# Reading a minibinder interface on the WVELL protein, swap by swap

The target was the WVELL protein from Jeotgalibacillus, possibly a single domain of it: MMDHQRDELIQLLRSKDTNISYEKAGMLIDLLKEDFEATYAKAGYEYQGQEMAQRVVEQWIQSYGGRIHEIAAMNERYAAILSGDDDVKQ

The starting design was a 92-residue minibinder: MSKKELEKKKRRKEIMLEILDKLEKELKKKKVSSKKEFNKVADEIEERYIKENPEFAEAIKAYLSFLRKMFVGDYKSDIKFLKELKKIAKSQ

Backbone model:
């Protein structure tokens, strides 16, 4: 079954920045969810599953989606995604 | 969950909300416009809250690490995102 929630986030991000590919948008969104889940749970606060992560990432895109270039300053992993289209080895 | 664990969880939530409130005030006051400037504000808040709440130092460090990862350093959009995070924190 296709992940409609992931696709919705990808399309939202691409509507805010038309220069990002579907694959890069997906990788960025996956990393945002992973970063949220890892750090939020580590802080000992209640984690409410994928719905919470979806809402957080959606609001992130609403707040920053038109400024994707600034995301590169946040995290080296995000910078690698946005700058390297064909970097499939990790 | 024991009464002690519940009280600790409640205190952690209060600290998280205080950090977000302080961050919002500092972003607005300083009109933070760069990631470097944001990280400087985050460092000051982290240091203060660890000093005031040493038993929660690891939780505070982790939470500020999350904030540094998610925020870009533009106070207008950062405050917009911060308000949503406050809603999420209050719902717990």
């Amino acid at each position: 079954m296709m992940d409609h929630q992931r696709d919705e986030l990808i399309q939202l991000l691409r509507s805010k920045d038309t220069n990002i590919s579907y694959e890069k948008a997906g990788m960025l969104i996956d990393l945002l969810k992973e970063d949220f889940e890892a750090t939020y749970a580590k802080a000992g606060y209640e984690y409410q599953g994928q719905e919470m992560a979806q809402r957080v990432v959606e609001q992130w895109i609403q707040s920053y989606g038109g400024r994707i270039h600034e995301i590169a300053a946040m995290n080296e992993r995000y910078a690698a995604i946005l700058s390297g289209d064909d970097d499939v080895k990790q | 969950m024991s009464k002690k664990e519940l009280e600790k969880k409640k205190r952690r939530k209060e600290i998280m909300l205080e950090i977000l409130d302080k961050l919002e005030k500092e972003l607005k006051k300083k009109k933070v416009s760069s990631k470097k400037e944001f990280n400087k504000v985050a460092d000051e808040i982290e240091e203060r809250y660890i000093k005031e709440n040493p038993e929660f130092a690891e939780a505070i460090k982790a939470y500020l690490s999350f904030l540094r990862k998610m925020f870009v350093g533009d106070y207008k959009s950062d405050i917009k995102f911060l308000k949503e995070l406050k809603k999420i924190a209050k719902s717990q």

The target's site was mostly helical. It offered hydrophobic and aromatic side chains such as Leu32, Phe36, Val56, Trp60 and Tyr64, charged ones such as Asp35 and Arg67, and a loop containing Gly44 and Tyr45. The binder faced it mainly with helices 1, 3 and 4 and the loop joining the last two.

All structures here were modeled, so every outcome and effect on binding is a prediction rather than a measurement. Each trial altered the baseline, meaning the best design so far, and was compared with it.

## Trial 1: F66W, F71M and V72P

In binder helix 3, Phe66 lay against the target's Phe36 and Thr39. In the following loop, Phe71 grazed target Tyr64, while Val72 rested on Tyr64 and Met74.

This variant ranked far higher, and all three swaps entered the baseline. Trp66 kept the old contacts and extended to target Asp35 and Val56, Met71 brushed Tyr64 and Met74, and Pro72 added Ile71. Nearby, binder Lys69 gained a salt bridge to Asp35 and binder Met70 reached Tyr78, although binder Tyr63 drew back from Tyr45. The larger ring may have filled the surface better and proline may have stiffened the loop, but the credit could not be divided.

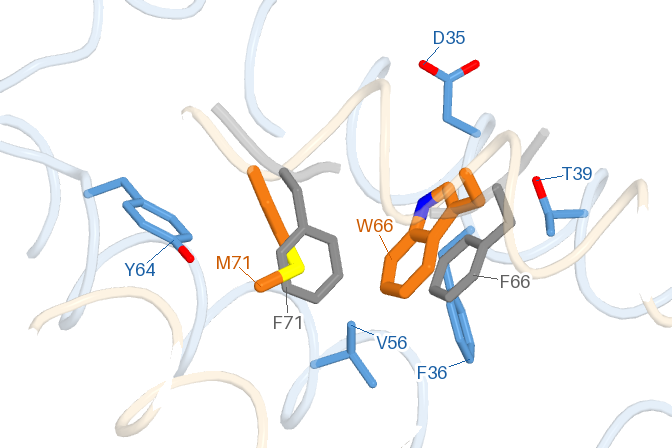
F66W and F71M are shown with target Asp35, Phe36, Thr39, Val56 and Tyr64, with old side chains gray, new ones orange and target residues blue. These views use one predicted model apiece and draw its polar contacts as dashes; the text goes by what most predictions agree on, which may be fewer bonds.

## Trial 2: K13R, P72E and F81R

Binder Lys13, in helix 1, only skimmed target Tyr45. Pro72 sat against target Tyr64, Ile71 and Met74, and Phe81, in helix 4, nestled among Gln59, Trp60, Ser63 and Tyr64.

The ranking fell far below the baseline. No reliable bound arrangement emerged, leaving no new contacts to inspect. Burying charge is costly, so placing glutamate and arginine against largely nonpolar patches was a plausible cause.

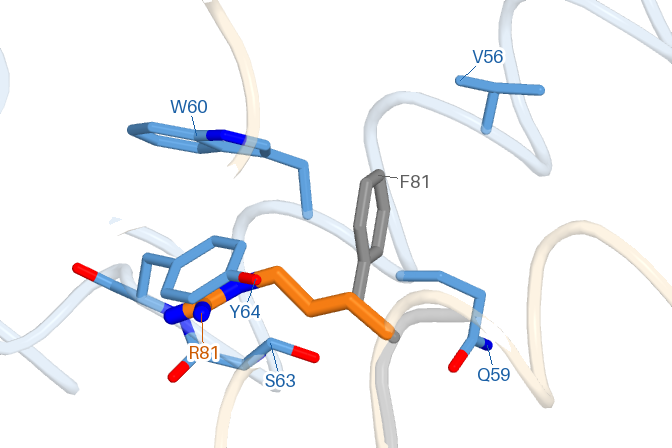
F81R is overlaid on the earlier design's pose beside target Val56, Gln59, Trp60, Ser63 and Tyr64.

## Trial 3: K35P, F81M and E84D

Lys35, in binder helix 2, touched target Met74. In helix 4, Phe81 occupied its niche by Trp60 and Tyr64, and Glu84 leaned on Gln59.

These swaps also ranked far lower, and the binder could not be placed with confidence. Methionine lacks a flat aromatic face, while proline and aspartate tend to destabilize helices, so either packing or folding could have suffered.

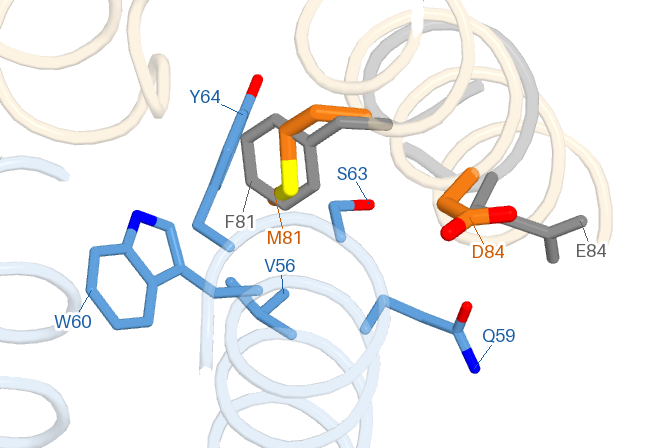
F81M and E84D are superimposed on the earlier design's pose near target Val56, Gln59, Trp60, Ser63 and Tyr64.

## Trial 4: I88S

Ile88, late in binder helix 4, pressed against the target's Met52, Arg55 and Val56.

With serine there, the design ranked lower. Ser88 scarcely reached those residues, and binder Phe81 lost contact with Ser63. A small polar side chain probably left exposed the nonpolar surface that isoleucine had covered.

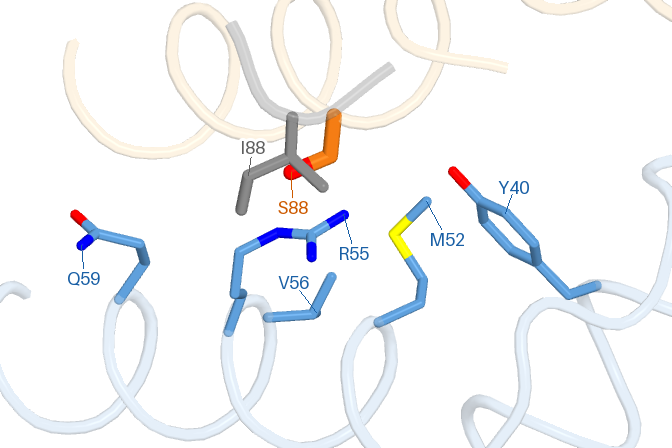
I88S appears with target Tyr40, Met52, Arg55, Val56 and Gln59.

## Trial 5: W66F, K69R and E84Q

Binder Trp66 spanned target Asp35, Phe36, Thr39 and Val56. One turn along helix 3, Lys69 paired with Asp35, while Glu84 touched Gln59.

The combination ranked lower than the baseline. Arg69 kept the salt bridge and added a hydrogen bond to Thr39, and Gln84 still met Gln59, but Phe66 fell short of Val56. That loss suggested a benefit from tryptophan's longer reach, without isolating it.

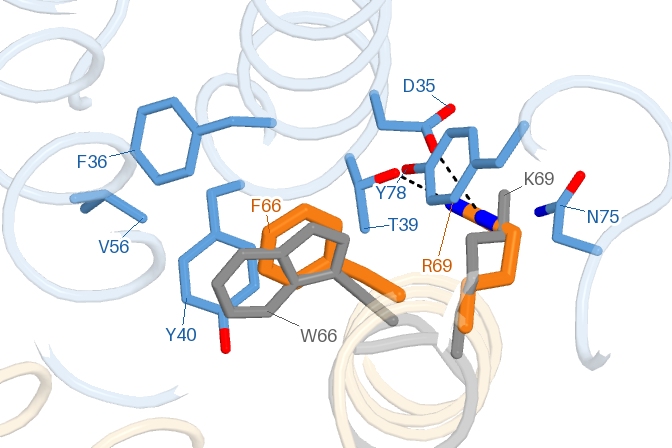
W66F and K69R are drawn among target Asp35, Phe36, Thr39, Tyr40, Val56, Asn75 and Tyr78.

## Trial 6: M71P

Met71, in the binder's loop, made only glancing contact with target Tyr64 and Met74.

Proline ranked lower here. It still brushed Tyr64, but its neighbor Met70 lost target Tyr78, and binder Arg12 lost a hydrogen bond to the Ala43 backbone. Since Met71 had touched so little, the cost may have come from proline constraining the loop into a less suitable shape.

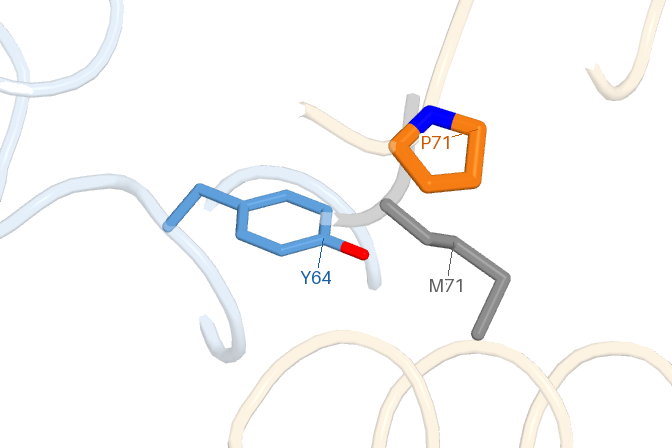
M71P is seen beside target Tyr64.

## Trial 7: R12D, P72N and D78E

Arg12, in binder helix 1, hydrogen-bonded to the target's Ala43 backbone and lay against Gly44. Pro72 covered Tyr64, Ile71 and Met74, and Asp78, in helix 4, hydrogen-bonded to Tyr64.

Together they ranked far lower. Yet each new residue made a hydrogen bond: Asp12 to Tyr45, Asn72 to Asn75 and Glu78 to Tyr64. Meanwhile, binder positions 35 and 72 both lost target Met74, and Met70 lost Tyr78. The polar contacts apparently did not repay the lost packing, though the charge reversal at position 12 may also have mattered.

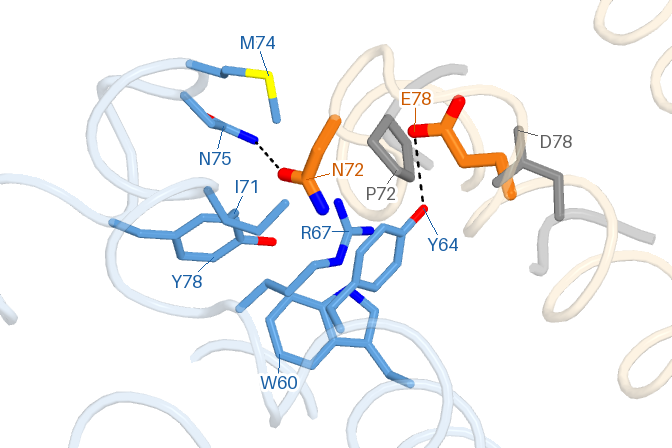
P72N and D78E are shown with target Trp60, Tyr64, Arg67, Ile71, Met74, Asn75 and Tyr78.

## Trial 8: D78R

This swap changed only binder Asp78, the hydrogen-bond partner of target Tyr64.

Arginine ranked far lower and yielded no dependable model of the complex. It could not accept a hydrogen bond as aspartate could, and its bulk and positive charge may have been unwelcome near target Arg67.

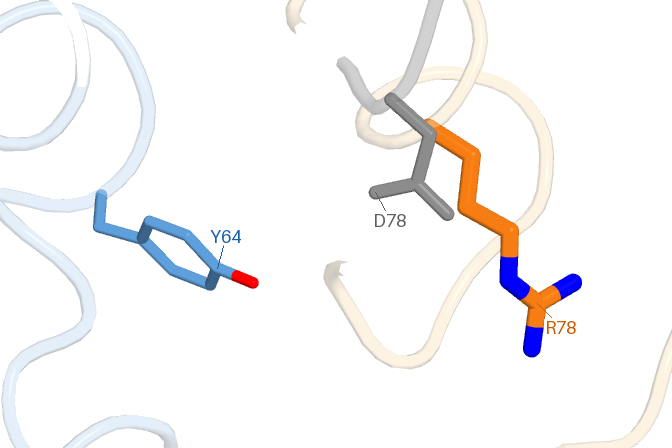
D78R is drawn next to target Tyr64.

## Trial 9: F81Y

The ring of binder Phe81 lay among target Gln59, Trp60, Ser63 and Tyr64.

Tyrosine ranked about level with the baseline and was not kept. It preserved those contacts and added a hydrogen bond to the Val56 backbone. The shared ring probably did the work, with the new bond perhaps only offsetting the cost of removing water from the hydroxyl.

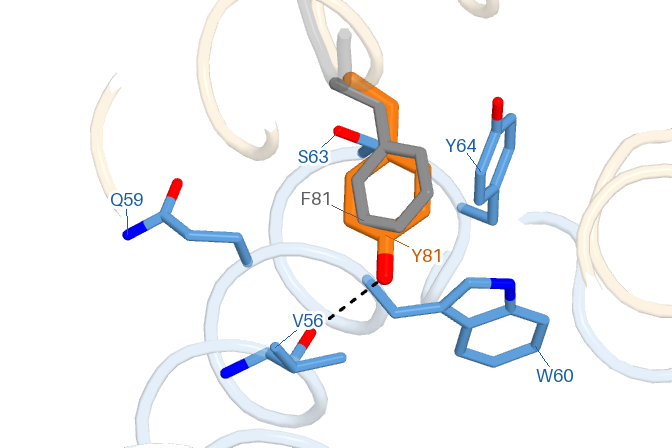
F81Y sits among target Val56, Gln59, Trp60, Ser63 and Tyr64.

## Trial 10: K69R

Binder Lys69, which formed the salt bridge to target Asp35, was now replaced on its own.

The ranking was essentially unchanged, so lysine stayed. Arg69 maintained the bridge and also touched Asn75, suggesting that either positive side chain served. This made K69R a less likely cause of the decline in trial 5.

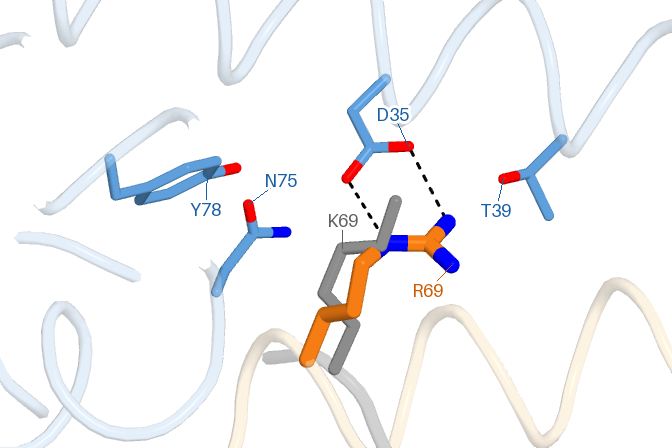
K69R appears with target Asp35, Thr39, Asn75 and Tyr78.

## Trial 11: M70Q, K80Q and Q92L

At the end of binder helix 3, Met70 contacted target Leu32, Trp60 and Tyr78, and its backbone hydrogen-bonded to Trp60. Lys80, in helix 4, grazed Gln62 and Ser63, and the terminal Gln92 touched Met52.

The resulting design ranked far lower. Gln70 retained the backbone bond and made a hydrogen bond to Tyr78, but methionine's packing disappeared, as did the salt bridge from binder Lys69. Gln80 had no consistent partner, and Leu92 stayed on Met52. A polar amide in the hydrophobic spot at position 70 was the likeliest culprit, though it was not tested alone.

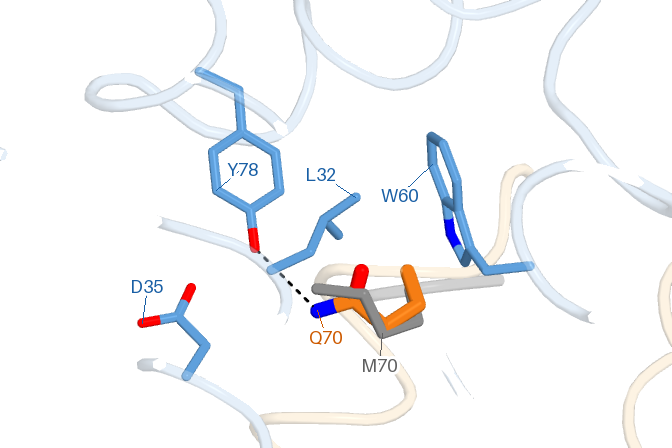
M70Q is shown amid target Leu32, Asp35, Trp60 and Tyr78.

## Trial 12: D74W, D78P and E84S

Asp74, in the binder's loop, formed a salt bridge with target Arg67. Asp78 hydrogen-bonded to Tyr64, and Glu84 rested on Gln59.

This set ranked far below the baseline. Trp74 found no lasting contact and Pro78 only brushed Tyr64, although Ser84 gained a hydrogen bond to Gln59. Losing both aspartates' interactions probably outweighed that gain, and proline may have distorted helix 4.

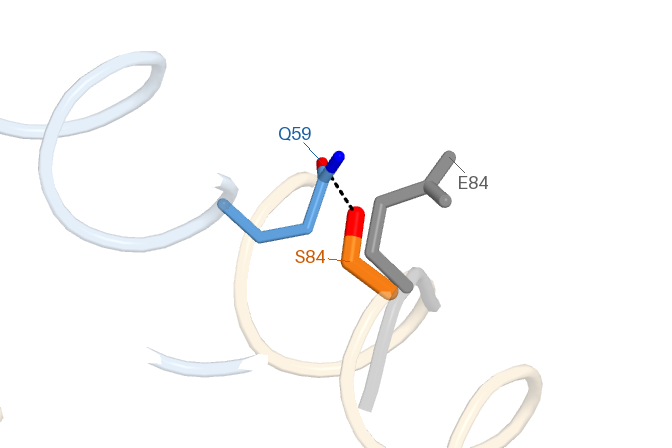
E84S is seen beside target Gln59.

## Trial 13: A59F, K69F and P72V

In binder helix 3, Ala59 touched target Ala43 and Lys69 paired with Asp35. Pro72 lay on Tyr64, Ile71 and Met74.

Once swapped, the design ranked far lower. Phe59 still touched only Ala43. Phe69 spread over Leu31, Leu32, Asn75, Arg77 and Tyr78, but the salt bridge vanished, Val72 missed Met74, and binder Met70 lost Tyr78. The new hydrophobic contacts seemingly came at the expense of more useful ones.

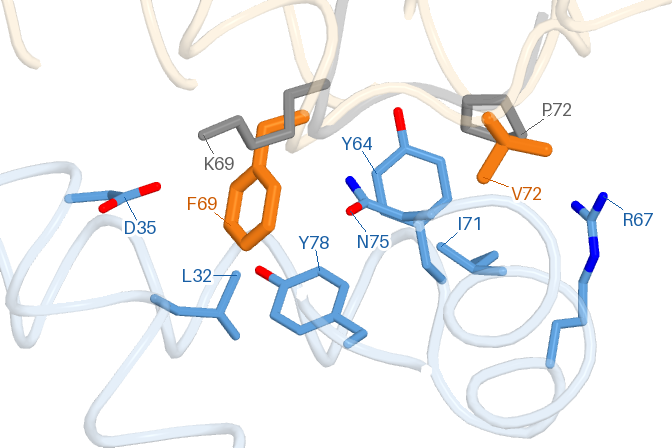
K69F and P72V are drawn with target Leu32, Asp35, Tyr64, Arg67, Ile71, Asn75 and Tyr78.

## Trial 14: E84A

Binder Glu84 had target Gln59 as its only partner.

Alanine ranked about the same and was not carried forward. It still touched Gln59, so the acidic group seemed dispensable. Position 84 thus looked a weaker suspect in trials 3, 5 and 12.

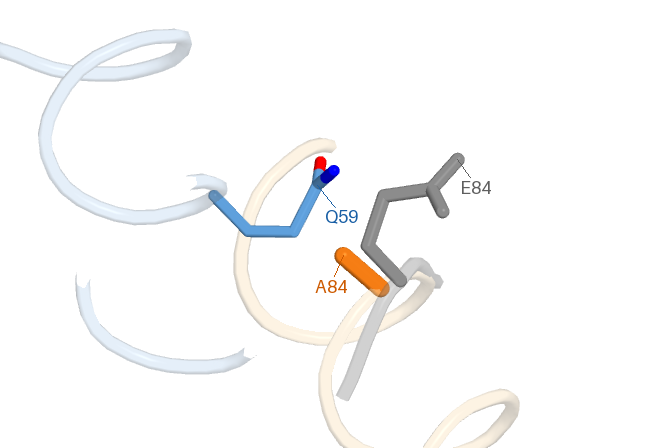
E84A is shown next to target Gln59.

## Trial 15: F81I

Binder Phe81, between target Gln59, Trp60, Ser63 and Tyr64, was exchanged for a branched aliphatic residue.

The variant ranked far lower. Ile81 held Trp60 and Ser63 but lost Gln59 and Tyr64. Distant contacts shifted too, with binder Ala59 leaving Ala43 and Ala62 leaving Lys42. Hydrophobicity alone appeared insufficient: of the residues tried here, only the aromatic ones had sustained the ranking.

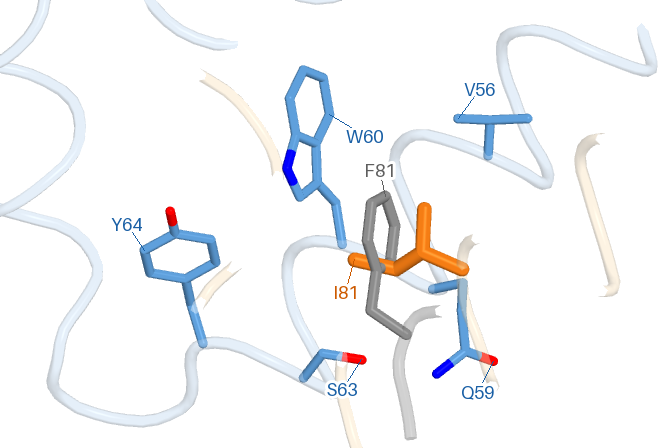
F81I lies among target Val56, Gln59, Trp60, Ser63 and Tyr64.

## Trial 16: Y63I

Tyr63, in binder helix 3, made just a faint contact with target Thr39.

Isoleucine ranked higher and joined the baseline. Ile63 lightly touched Thr39, Ala43 and Tyr45. A more compact side chain may have fitted better, but such weak contacts did not explain the gain.

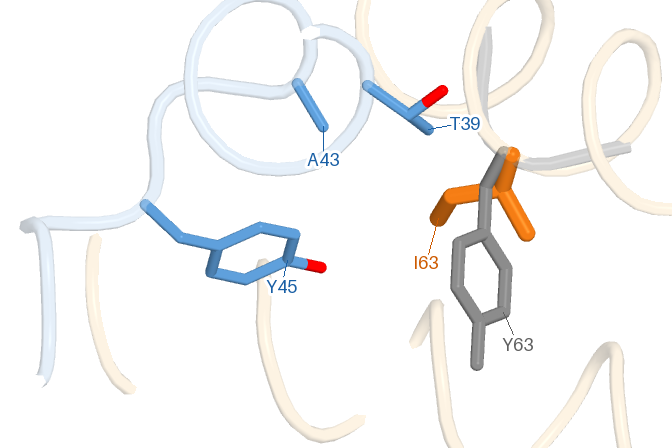
Y63I appears with target Thr39, Ala43 and Tyr45.

## The final design and what the target wants

The best design carried Y63I, F66W, F71M and V72P. It ranked far higher than the start, with a confidently predicted interface: MSKKELEKKKRRKEIMLEILDKLEKELKKKKVSSKKEFNKVADEIEERYIKENPEFAEAIKAILSWLRKMMPGDYKSDIKFLKELKKIAKSQ

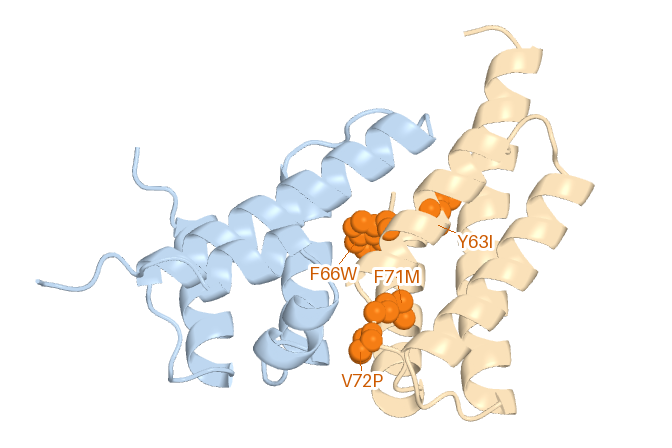
The whole final complex shows the target in pale blue, the binder in pale orange and the side chains that differ from the start as orange spheres.

The predictions favored an aromatic ring at binder position 81, against target Trp60 and Tyr64, and a sizable hydrophobic residue at 88, over Met52 and Val56. Binder Asp78, facing Tyr64, was clearly preferred to arginine, and isoleucine to tyrosine at 63. Lysine or arginine at 69 suited target Asp35, while position 84 tolerated alanine.

Evidence from combined swaps was less direct. It favored binder Trp66 reaching Val56, Met70 against Leu32 and Trp60, Pro72 on Ile71 and Met74, Asp74 opposite Arg67, and Arg12 beside the target's Gly44 loop.

The predictions argued against a nonaromatic residue at binder position 81, a small polar one at 88, a positive charge at 78 and proline at 71. They also discouraged trading established packing or salt bridges for new contacts elsewhere.